# A minibinder for a muconolactone Delta-isomerase family protein

## The starting design

The starting design was a 94-residue minibinder that laid two helices, a loop and a terminal strand against its target, a muconolactone Delta-isomerase family protein from Actinomycetes.

Target sequence: MRIQIDTGDLQAAAVDALRAEEAVRARALAESGVLRRLWRIPGQWANWGLWMAYDEAELQAVLDSLPLRPYMHIDINALDSHPNDPETPGQKAKNMRGSVA

Starting binder sequence: SSAGKSWRERLREEGPPQAIRDTERFMDEKARRMDEMQRRYEEQMRNGASASGSGEPPATMKIEMRHLKNARRNFEKVKNRKPDAPPSEFFVRQ

This is the structural model for those sequences.
């Protein structure tokens, strides 16, 4: 499922203004630590993002503040830690030590 | 000393409660812009957008106003909650 932005009633200049406002708000959310990563999906006006929140309801409220939110379809996927994640601090230490031979 | 802080440390110190307060401010600003747009539209209708006007606001104004109402409803559900666990990660497709 993908975010679909429907701007059929918007002029190109209005879309550009909303995109500029979106970038400003995304920067503020990144500085607060709530927005961690943002990737563009090739060939589409769509993104994946890595976000931090206490639960989905709080995340939904934060996302509702985005200038483009009225025109978005959003799909939220909760994540748990995984013991084999290479970025887990203990896993990094094991990976470095485990090559003795 | 703040130069060495990780994003997790900053989130713990400022937290989603600060982001939630910032969210309310942004919604209030949008509400003020929507009120002004509504007033300008009503003034145009009174001043001689006479014959062929539909009498309804532009579609984008309706979309934005409906979104603002829903956004405030969702915000009210969470604005006073106190977290009892660390924050989690979410992948968001947008």
């Amino acid at each position: 499922m993908r975010i679909q932005i429907d701007t059929g009633d918007l002029q190109a200049a209005a879309v550009d203004a909303l995109r500029a406002e979106e970038a400003v708000r995304a920067r503020a959310l990144a500085e607060s630590g709530v927005l961690r990563r943002l990737w563009r999906i090739p060939g589409q006006w769509a993104n994946w993002g890595l976000w931090m929140a206490y639960d989905e309801a709080e995340l939904q409220a934060v996302l509702d503040s985005l200038p483009l939110r009225p025109y978005m379809h959003i799909d939220i996927n909760a994540l748990d830690s995984h013991p084999n994640d290479p970025e887990t601090p203990g896993q990094k230490a094991k990976n470095m030590r485990g090559s003795v031979a | 000393s703040s130069a060495g802080k990780s994003w997790r440390e900053r989130l713990r110190e400022e937290g989603p409660p600060q982001a939630i307060r910032d969210t309310e401010r942004f919604m209030d600003e949008k509400a003020r812009r929507m009120d002004e747009m509504q007033r300008r539209y009503e003034e145009q209708m009174r001043n001689g957008a006479s014959a062929s006007g539909s009498g309804e606001p532009p579609a984008t104004m309706k979309i934005e106003m409906r979104h603002l109402k829903n956004a405030r409803r969702n915000f009210e559900k969470v604005k006073n909650r106190k977290p009892d666990a660390p924050p989690s990660e979410f992948f968001v497709r947008q």

All structures and binding effects described here were predicted by computation, and none was measured.

The binder's strand, Ser88 to Gln94, ran between two target strands and formed backbone hydrogen bonds with both. Its first helix stretched from the target's Met52 and Tyr54 past Glu58 to Ser65 and Arg25. Its second helix lay along the target's Tyr71, Asp64 and Ala57, and the following loop passed the target's Tyr54 and Asp55.

Each round made one substitution in the incumbent, the best binder so far, and was judged against it.

## Round 1: K30R

K30R, in the first helix, left the ranking about the same. Lysine had only grazed the target's Leu66, Pro67 and Pro70. Arginine rested against Pro67 and formed a salt bridge with the target's Glu21, while the binder's Asn74 lost its hydrogen bond to the target's Asp64. These changes brought no net advantage, and Lys30 stayed.

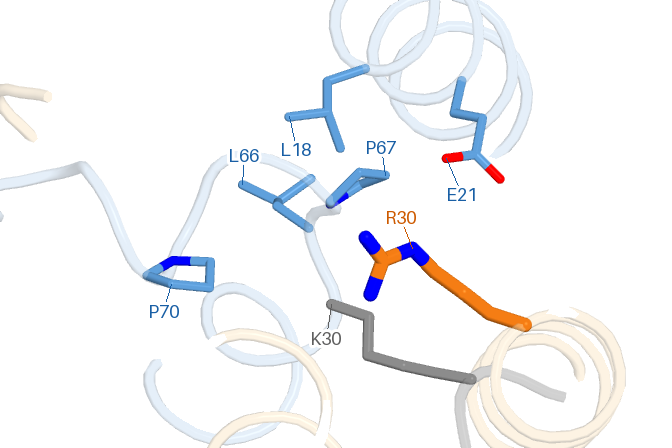
K30R is shown with the old side chain in gray, the new one in orange, and target residues including Glu21 and Pro67 in blue. Each close-up shows one of several predicted models, with close polar atoms joined by dashes; the discussion ignores those that don't recur across predictions.

## Round 2: N74W

N74W, in the second helix, was strongly disfavored by the calculation. Asparagine had made a hydrogen bond to the target's Asp64. With tryptophan, the binder could not be placed reliably, so no new contacts could be read. The large indole ring may have been too bulky for the space beside the target helix. The substitution was discarded.

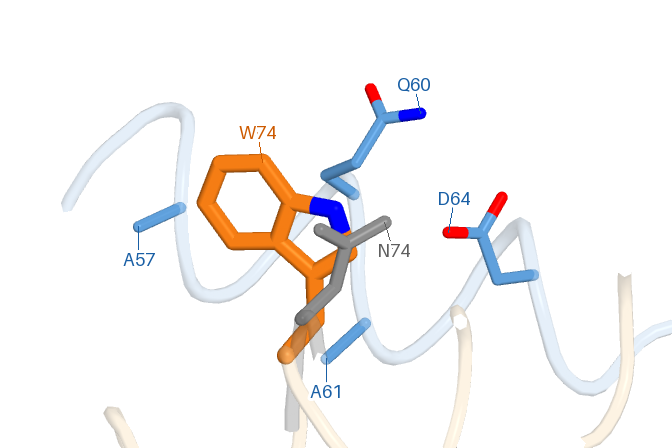
N74W is shown beside the target's Ala57, Gln60, Ala61 and Asp64.

## Round 3: W7Y

W7Y was predicted to be tolerated, without gain. Early in the first helix, tryptophan had lain against the target's Arg36 and Met52, and the smaller tyrosine kept only Arg36. This suggested that the ring's contact with Met52 was dispensable. The incumbent retained Trp7.

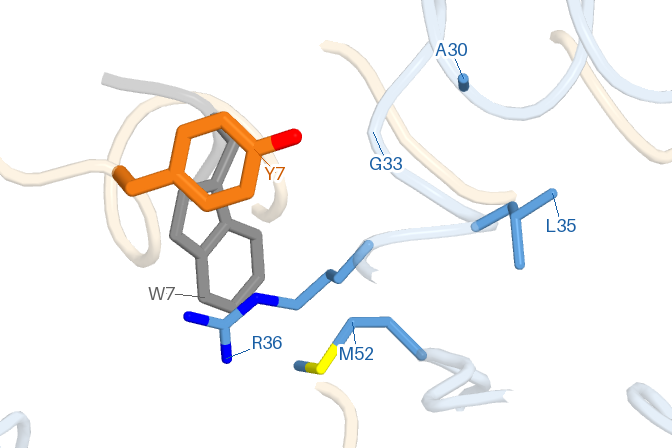
W7Y appears with target residues including Arg36 and Met52.

## Round 4: I20M

With I20M, predicted affinity increased. Both side chains reached from the first helix to the target's Glu58, but methionine is longer, unbranched and more flexible, and may have fitted better along the nonpolar stem of that glutamate.

Contacts also shifted earlier in the helix. The binder's Trp7 left the target's Arg36 and Met52, and its Leu11 also left Met52. The binder's Arg12 met Met52 instead, close to the like charge of Arg36, and its Glu13 gained a backbone hydrogen bond to the target's Tyr54. No single contact could therefore be credited. The I20M design became the incumbent.

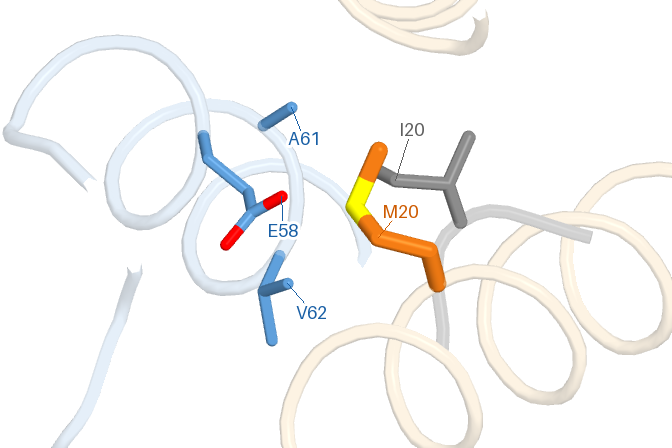
I20M is shown with the target's Glu58, Ala61 and Val62.

## Round 5: P16S

P16S ranked lower than the new incumbent. In the first helix, proline had nestled against the target's Val34 and Tyr54. Serine gave up both for a hydrogen bond to the target's Glu58, probably a poor exchange, since water competes for such bonds.

The binder's Trp7 returned to the target's Arg36 and Met52, its Leu11 met the target's Val34, and its Arg12 and Glu13 lost their recent contacts. Serine was not kept.

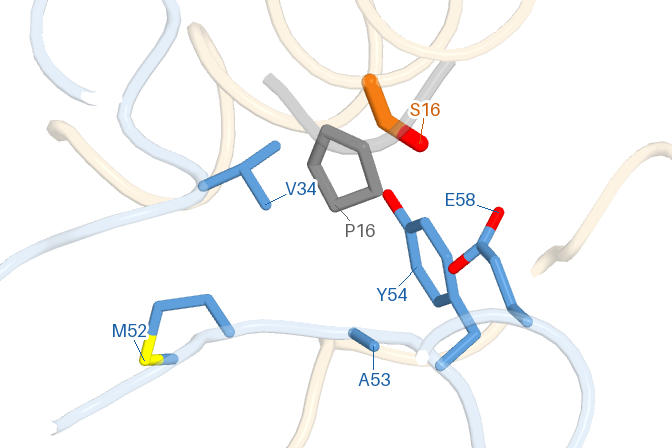
P16S is drawn among target residues including Val34, Tyr54 and Glu58.

## Round 6: P16I

P16I made the design more likely to bind, by the model. Isoleucine stayed against the target's Tyr54, though it lacked proline's contact with the target's Val34.

The binder's Trp7, Leu11, Arg12 and Glu13 changed contacts just as they had with serine, so that rearrangement could not explain the opposite outcomes. The likelier cause was the side chain itself, with a sizable hydrophobic group suiting the tyrosine ring better than a small polar one. The incumbent now carried both P16I and I20M.

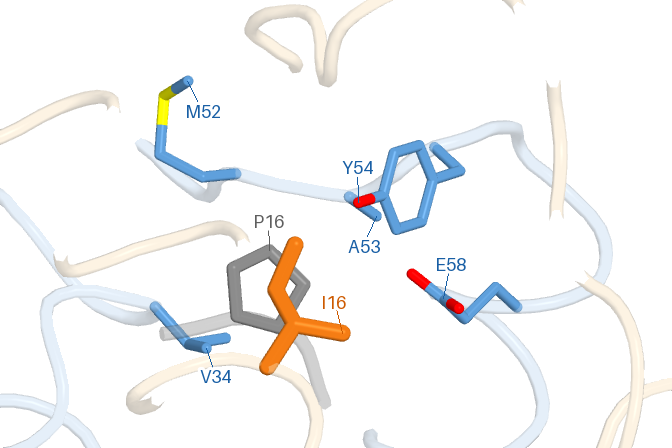
P16I is drawn among target residues including Val34, Met52 and Tyr54.

## Round 7: Q18R

Predicted affinity hardly moved with Q18R. This first-helix glutamine had made no lasting contact with the target, and arginine merely brushed the target's Glu31 and Ser32. An opposite charge nearby did not yield a salt bridge, and Gln18 remained.

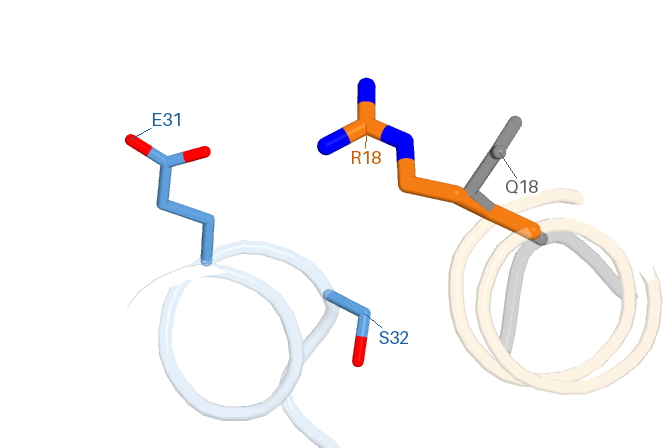
Q18R appears beside the target's Glu31 and Ser32.

## Round 8: F26Y

F26Y ranked level with the incumbent. Phenylalanine, in the first helix, had leaned on the target's Arg25. Tyrosine kept that contact, extended to the target's Glu21, Ser65 and Pro67, and hydrogen-bonded to Glu21. Losses elsewhere may have offset this, as the binder's Thr23 left the target's Ser65 and its Phe90 left the target's Asn77. Phe26 was retained.

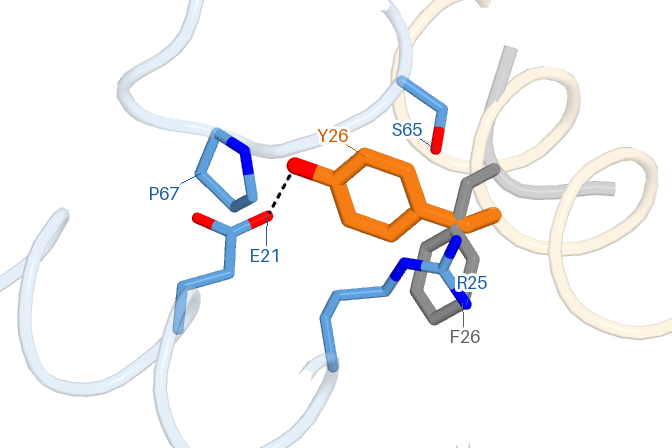
F26Y is shown with the target's Glu21, Arg25, Ser65 and Pro67.

## Round 9: N74I

The calculation neither favored nor disfavored N74I. In this incumbent, the binder's Asn74 only skimmed the target's Asp64, and isoleucine settled against the target's Ala61 instead. The position apparently did not need a polar group, which fitted the idea that tryptophan's problem had been bulk. Isoleucine was not adopted.

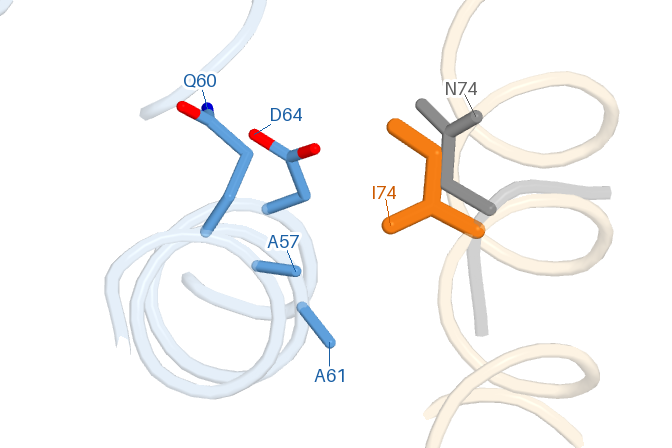
N74I is shown beside the target's Ala57, Gln60, Ala61 and Asp64.

## Round 10: D22E

D22E was predicted to be neutral. Aspartate in the first helix had scarcely reached the target's Arg25, whereas glutamate, longer by a methylene group, formed a salt bridge with it. The cost of shedding water and ordering flexible side chains may have canceled the attraction. Asp22 stayed.

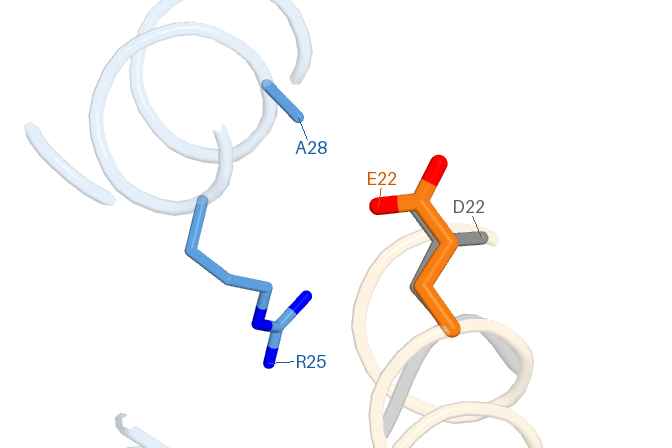
D22E appears with the target's Arg25 and Ala28.

## Round 11: F90S

F90S, in the strand, left the design about as likely to bind, by the model. Phenylalanine had touched the target's Ala53, Asp55, Glu56, Leu59, Ile76, Asn77 and Ala78. Serine lost all of these but preserved the backbone hydrogen bond with the target's Trp51. The binder's Pro87 picked up Ala53, while its Phe26 left the target's Arg25.

The contacts did not explain why so large a loss cost so little, though backbone pairing may have sufficed to hold the strand. Phe90 was kept.

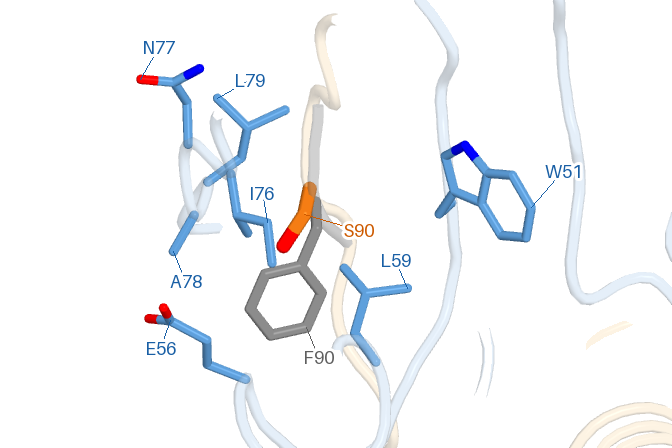
F90S is drawn among target residues including Trp51, Glu56, Leu59 and Ile76.

## Round 12: E64R

E64R made no appreciable difference to the ranking. Glutamate in the second helix had touched the target's Pro70 and Tyr71 and hydrogen-bonded to the latter. Arginine simply lay against Tyr71. The binder's His67 also lost its hold on the target's Asp64, and the first helix exchanged some contacts. The sign of the charge here seemed unimportant, and Glu64 remained.

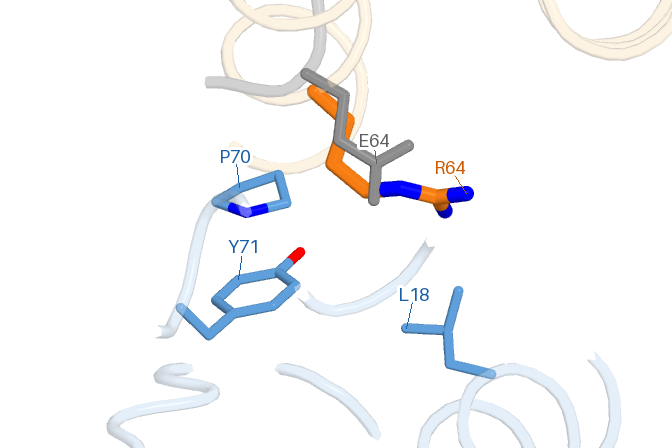
E64R is shown with the target's Leu18, Pro70 and Tyr71.

## Round 13: F91Y

With F91Y, predicted affinity was essentially unchanged. Both rings sat against the target's Trp39, Trp48, Leu50 and Leu79, and both residues maintained strand pairing with the target's Asn77. The added hydroxyl found no hydrogen-bond partner on this hydrophobic patch, which may be why it offered nothing. The incumbent kept Phe91.

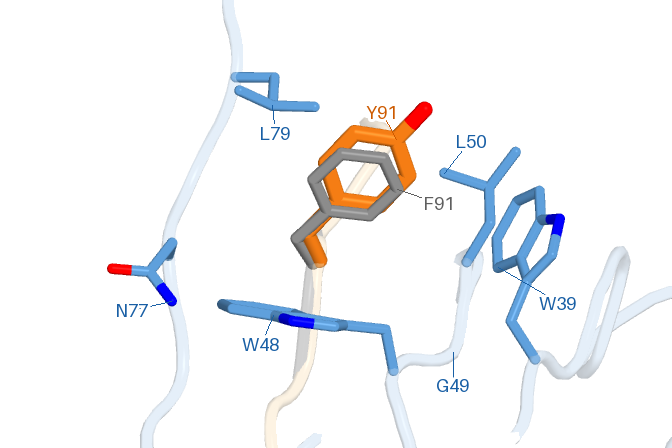
F91Y appears with target residues including Trp39, Trp48, Leu50 and Leu79.

## Round 14: M20R

M20R ranked alongside the incumbent. Arginine replaced methionine's contact with the target's Glu58 by a salt bridge, and among other shifts the binder's Arg81 also paired with that glutamate. Since arginine matched methionine, which had outranked isoleucine, a long, flexible side chain may have mattered more than charge. Met20 was carried forward.

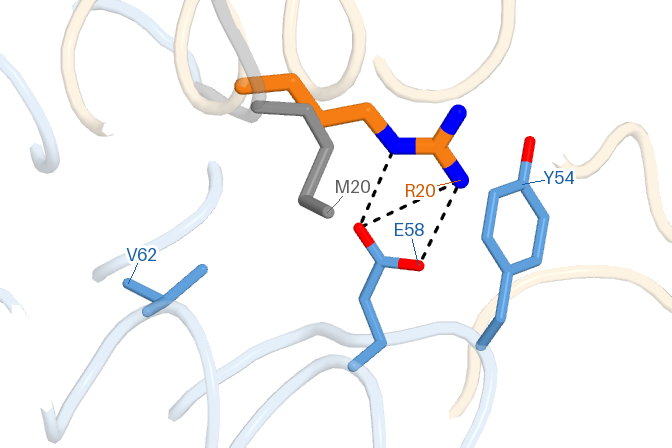
M20R is shown with the target's Tyr54, Glu58 and Val62.

## Round 15: N74H

N74H was predicted to be tolerated but not advantageous. Asparagine's faint contact with the target's Asp64 disappeared, and histidine found no consistent partner. The position thus seemed to contribute little while accepting side chains smaller than tryptophan, although tryptophan had been tried in an earlier incumbent. Asn74 stayed.

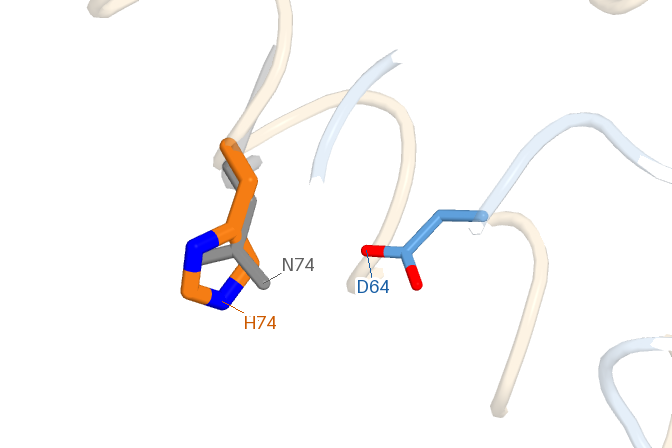
N74H is drawn beside the target's Asp64.

## Round 16: E89A

The calculation was indifferent to E89A. Glutamate had stretched across the target's Leu50, Met52 and Leu79. Alanine reached only Leu79 but retained the backbone hydrogen bond with it. As at binder position 90, shortening a strand side chain cost little, plausibly because the pairing survived. Glu89 was retained.

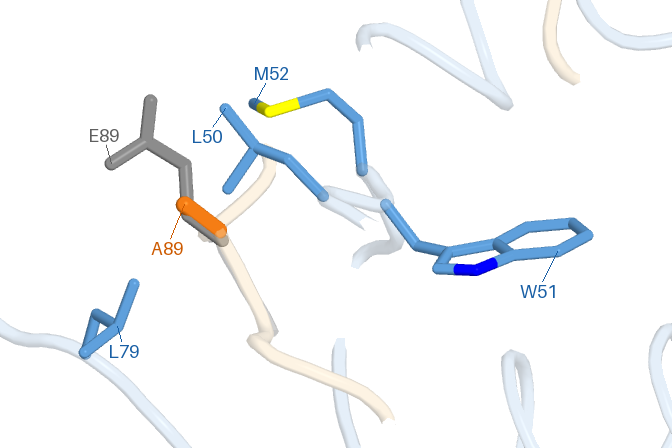
E89A appears with the target's Leu50, Trp51, Met52 and Leu79.

## Round 17: A85Y

A85Y, in the loop before the strand, ranked neither higher nor lower. Alanine had only just reached the target's Tyr54. Tyrosine lay against that residue and hydrogen-bonded to the target's Asp55. These added contacts did not account for the flat result, and the substitution was set aside.

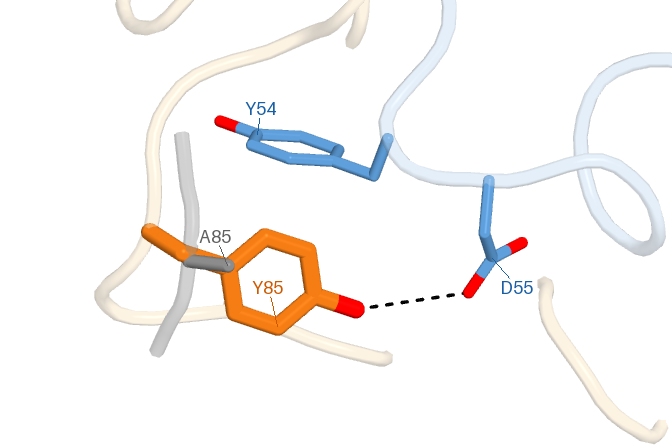
A85Y is shown beside the target's Tyr54 and Asp55.

## Round 18: A85W

Predicted affinity held steady with A85W. Tryptophan made fuller contact with the target's Tyr54 than alanine had and formed a hydrogen bond to its backbone. Neither aromatic residue had helped, suggesting that this loop position had room for a ring but little need of one. Ala85 remained.

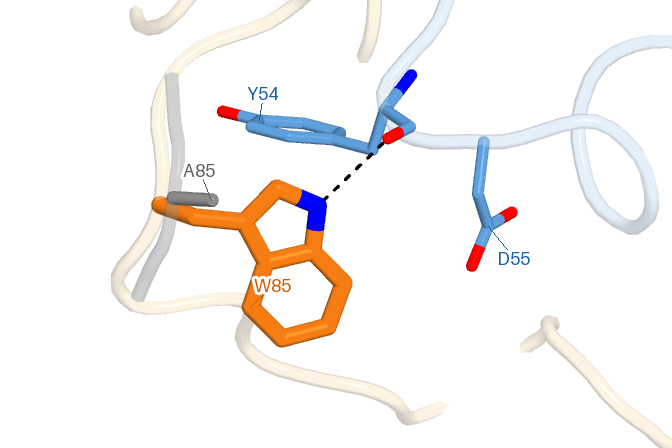
A85W is shown beside the target's Tyr54 and Asp55.

## Round 19: R93Q

R93Q left the design no more or less likely to bind, by the model. Glutamine preserved arginine's contacts with the target's Ile41 and Trp48 and its strand pairing with the target's Asp75. It lost a hydrogen bond to the target's Gln44 and touched the target's Gln4 instead. The positive charge appeared dispensable, but with no gain from removing it, Arg93 stayed.

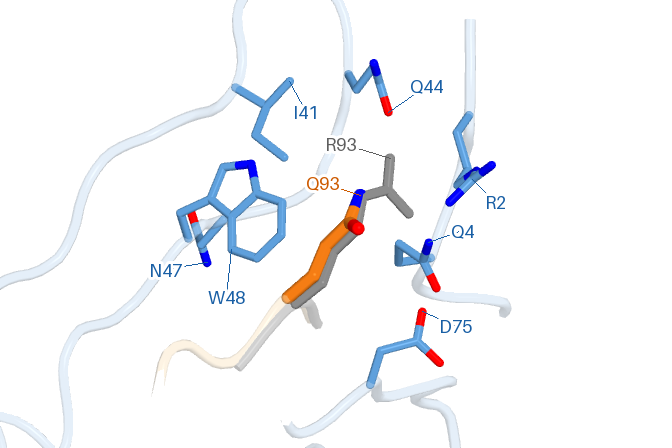
R93Q is drawn among target residues including Gln4, Ile41, Gln44, Trp48 and Asp75.

## The final design

The best design was the incumbent from round 6, carrying I20M and P16I. It ranked far higher than the starting design, and its interface was predicted with confidence.

Final binder sequence: SSAGKSWRERLREEGIPQAMRDTERFMDEKARRMDEMQRRYEEQMRNGASASGSGEPPATMKIEMRHLKNARRNFEKVKNRKPDAPPSEFFVRQ

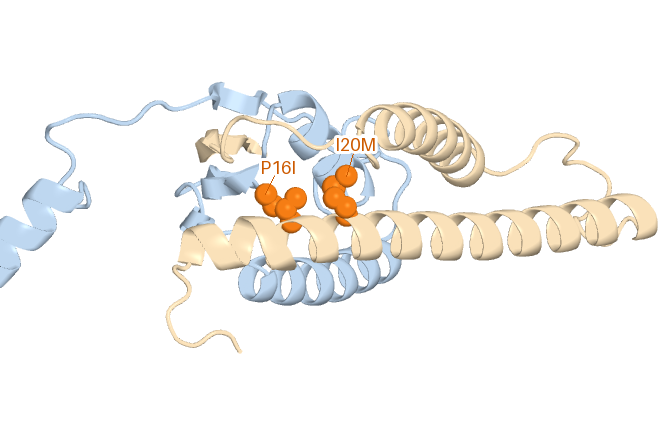
The whole final complex is shown with the target in pale blue, the binder in pale orange, and the P16I and I20M side chains as orange spheres.

## What this target wants from a binder

The favored design rested on a strand, binder residues 88 to 94, paired between the target's Asn47 to Ala53 and Asp75 to Leu79 segments. Its Phe90, Phe91 and Val92 covered hydrophobic target surface. Positions 89, 90 and 93 each accepted a smaller side chain with pairing intact, while position 91 was tested only with another aromatic ring. The binder's His67 hydrogen bond to the target's Asp64 and its Arg81 salt bridge with the target's Asp55 extended the interface, though neither binder residue was substituted.

The gains came from the first helix. The predictions favored hydrophobic isoleucine at binder position 16, against the target's Tyr54, and a long, flexible side chain at position 20, either methionine or arginine, against the target's Glu58.

They disfavored small, polar serine at binder position 16 and, most strongly, bulky tryptophan at position 74. Extra salt bridges from positions 22 and 30, or added hydrogen bonds and ring contacts from positions 26 and 85, brought no predicted benefit.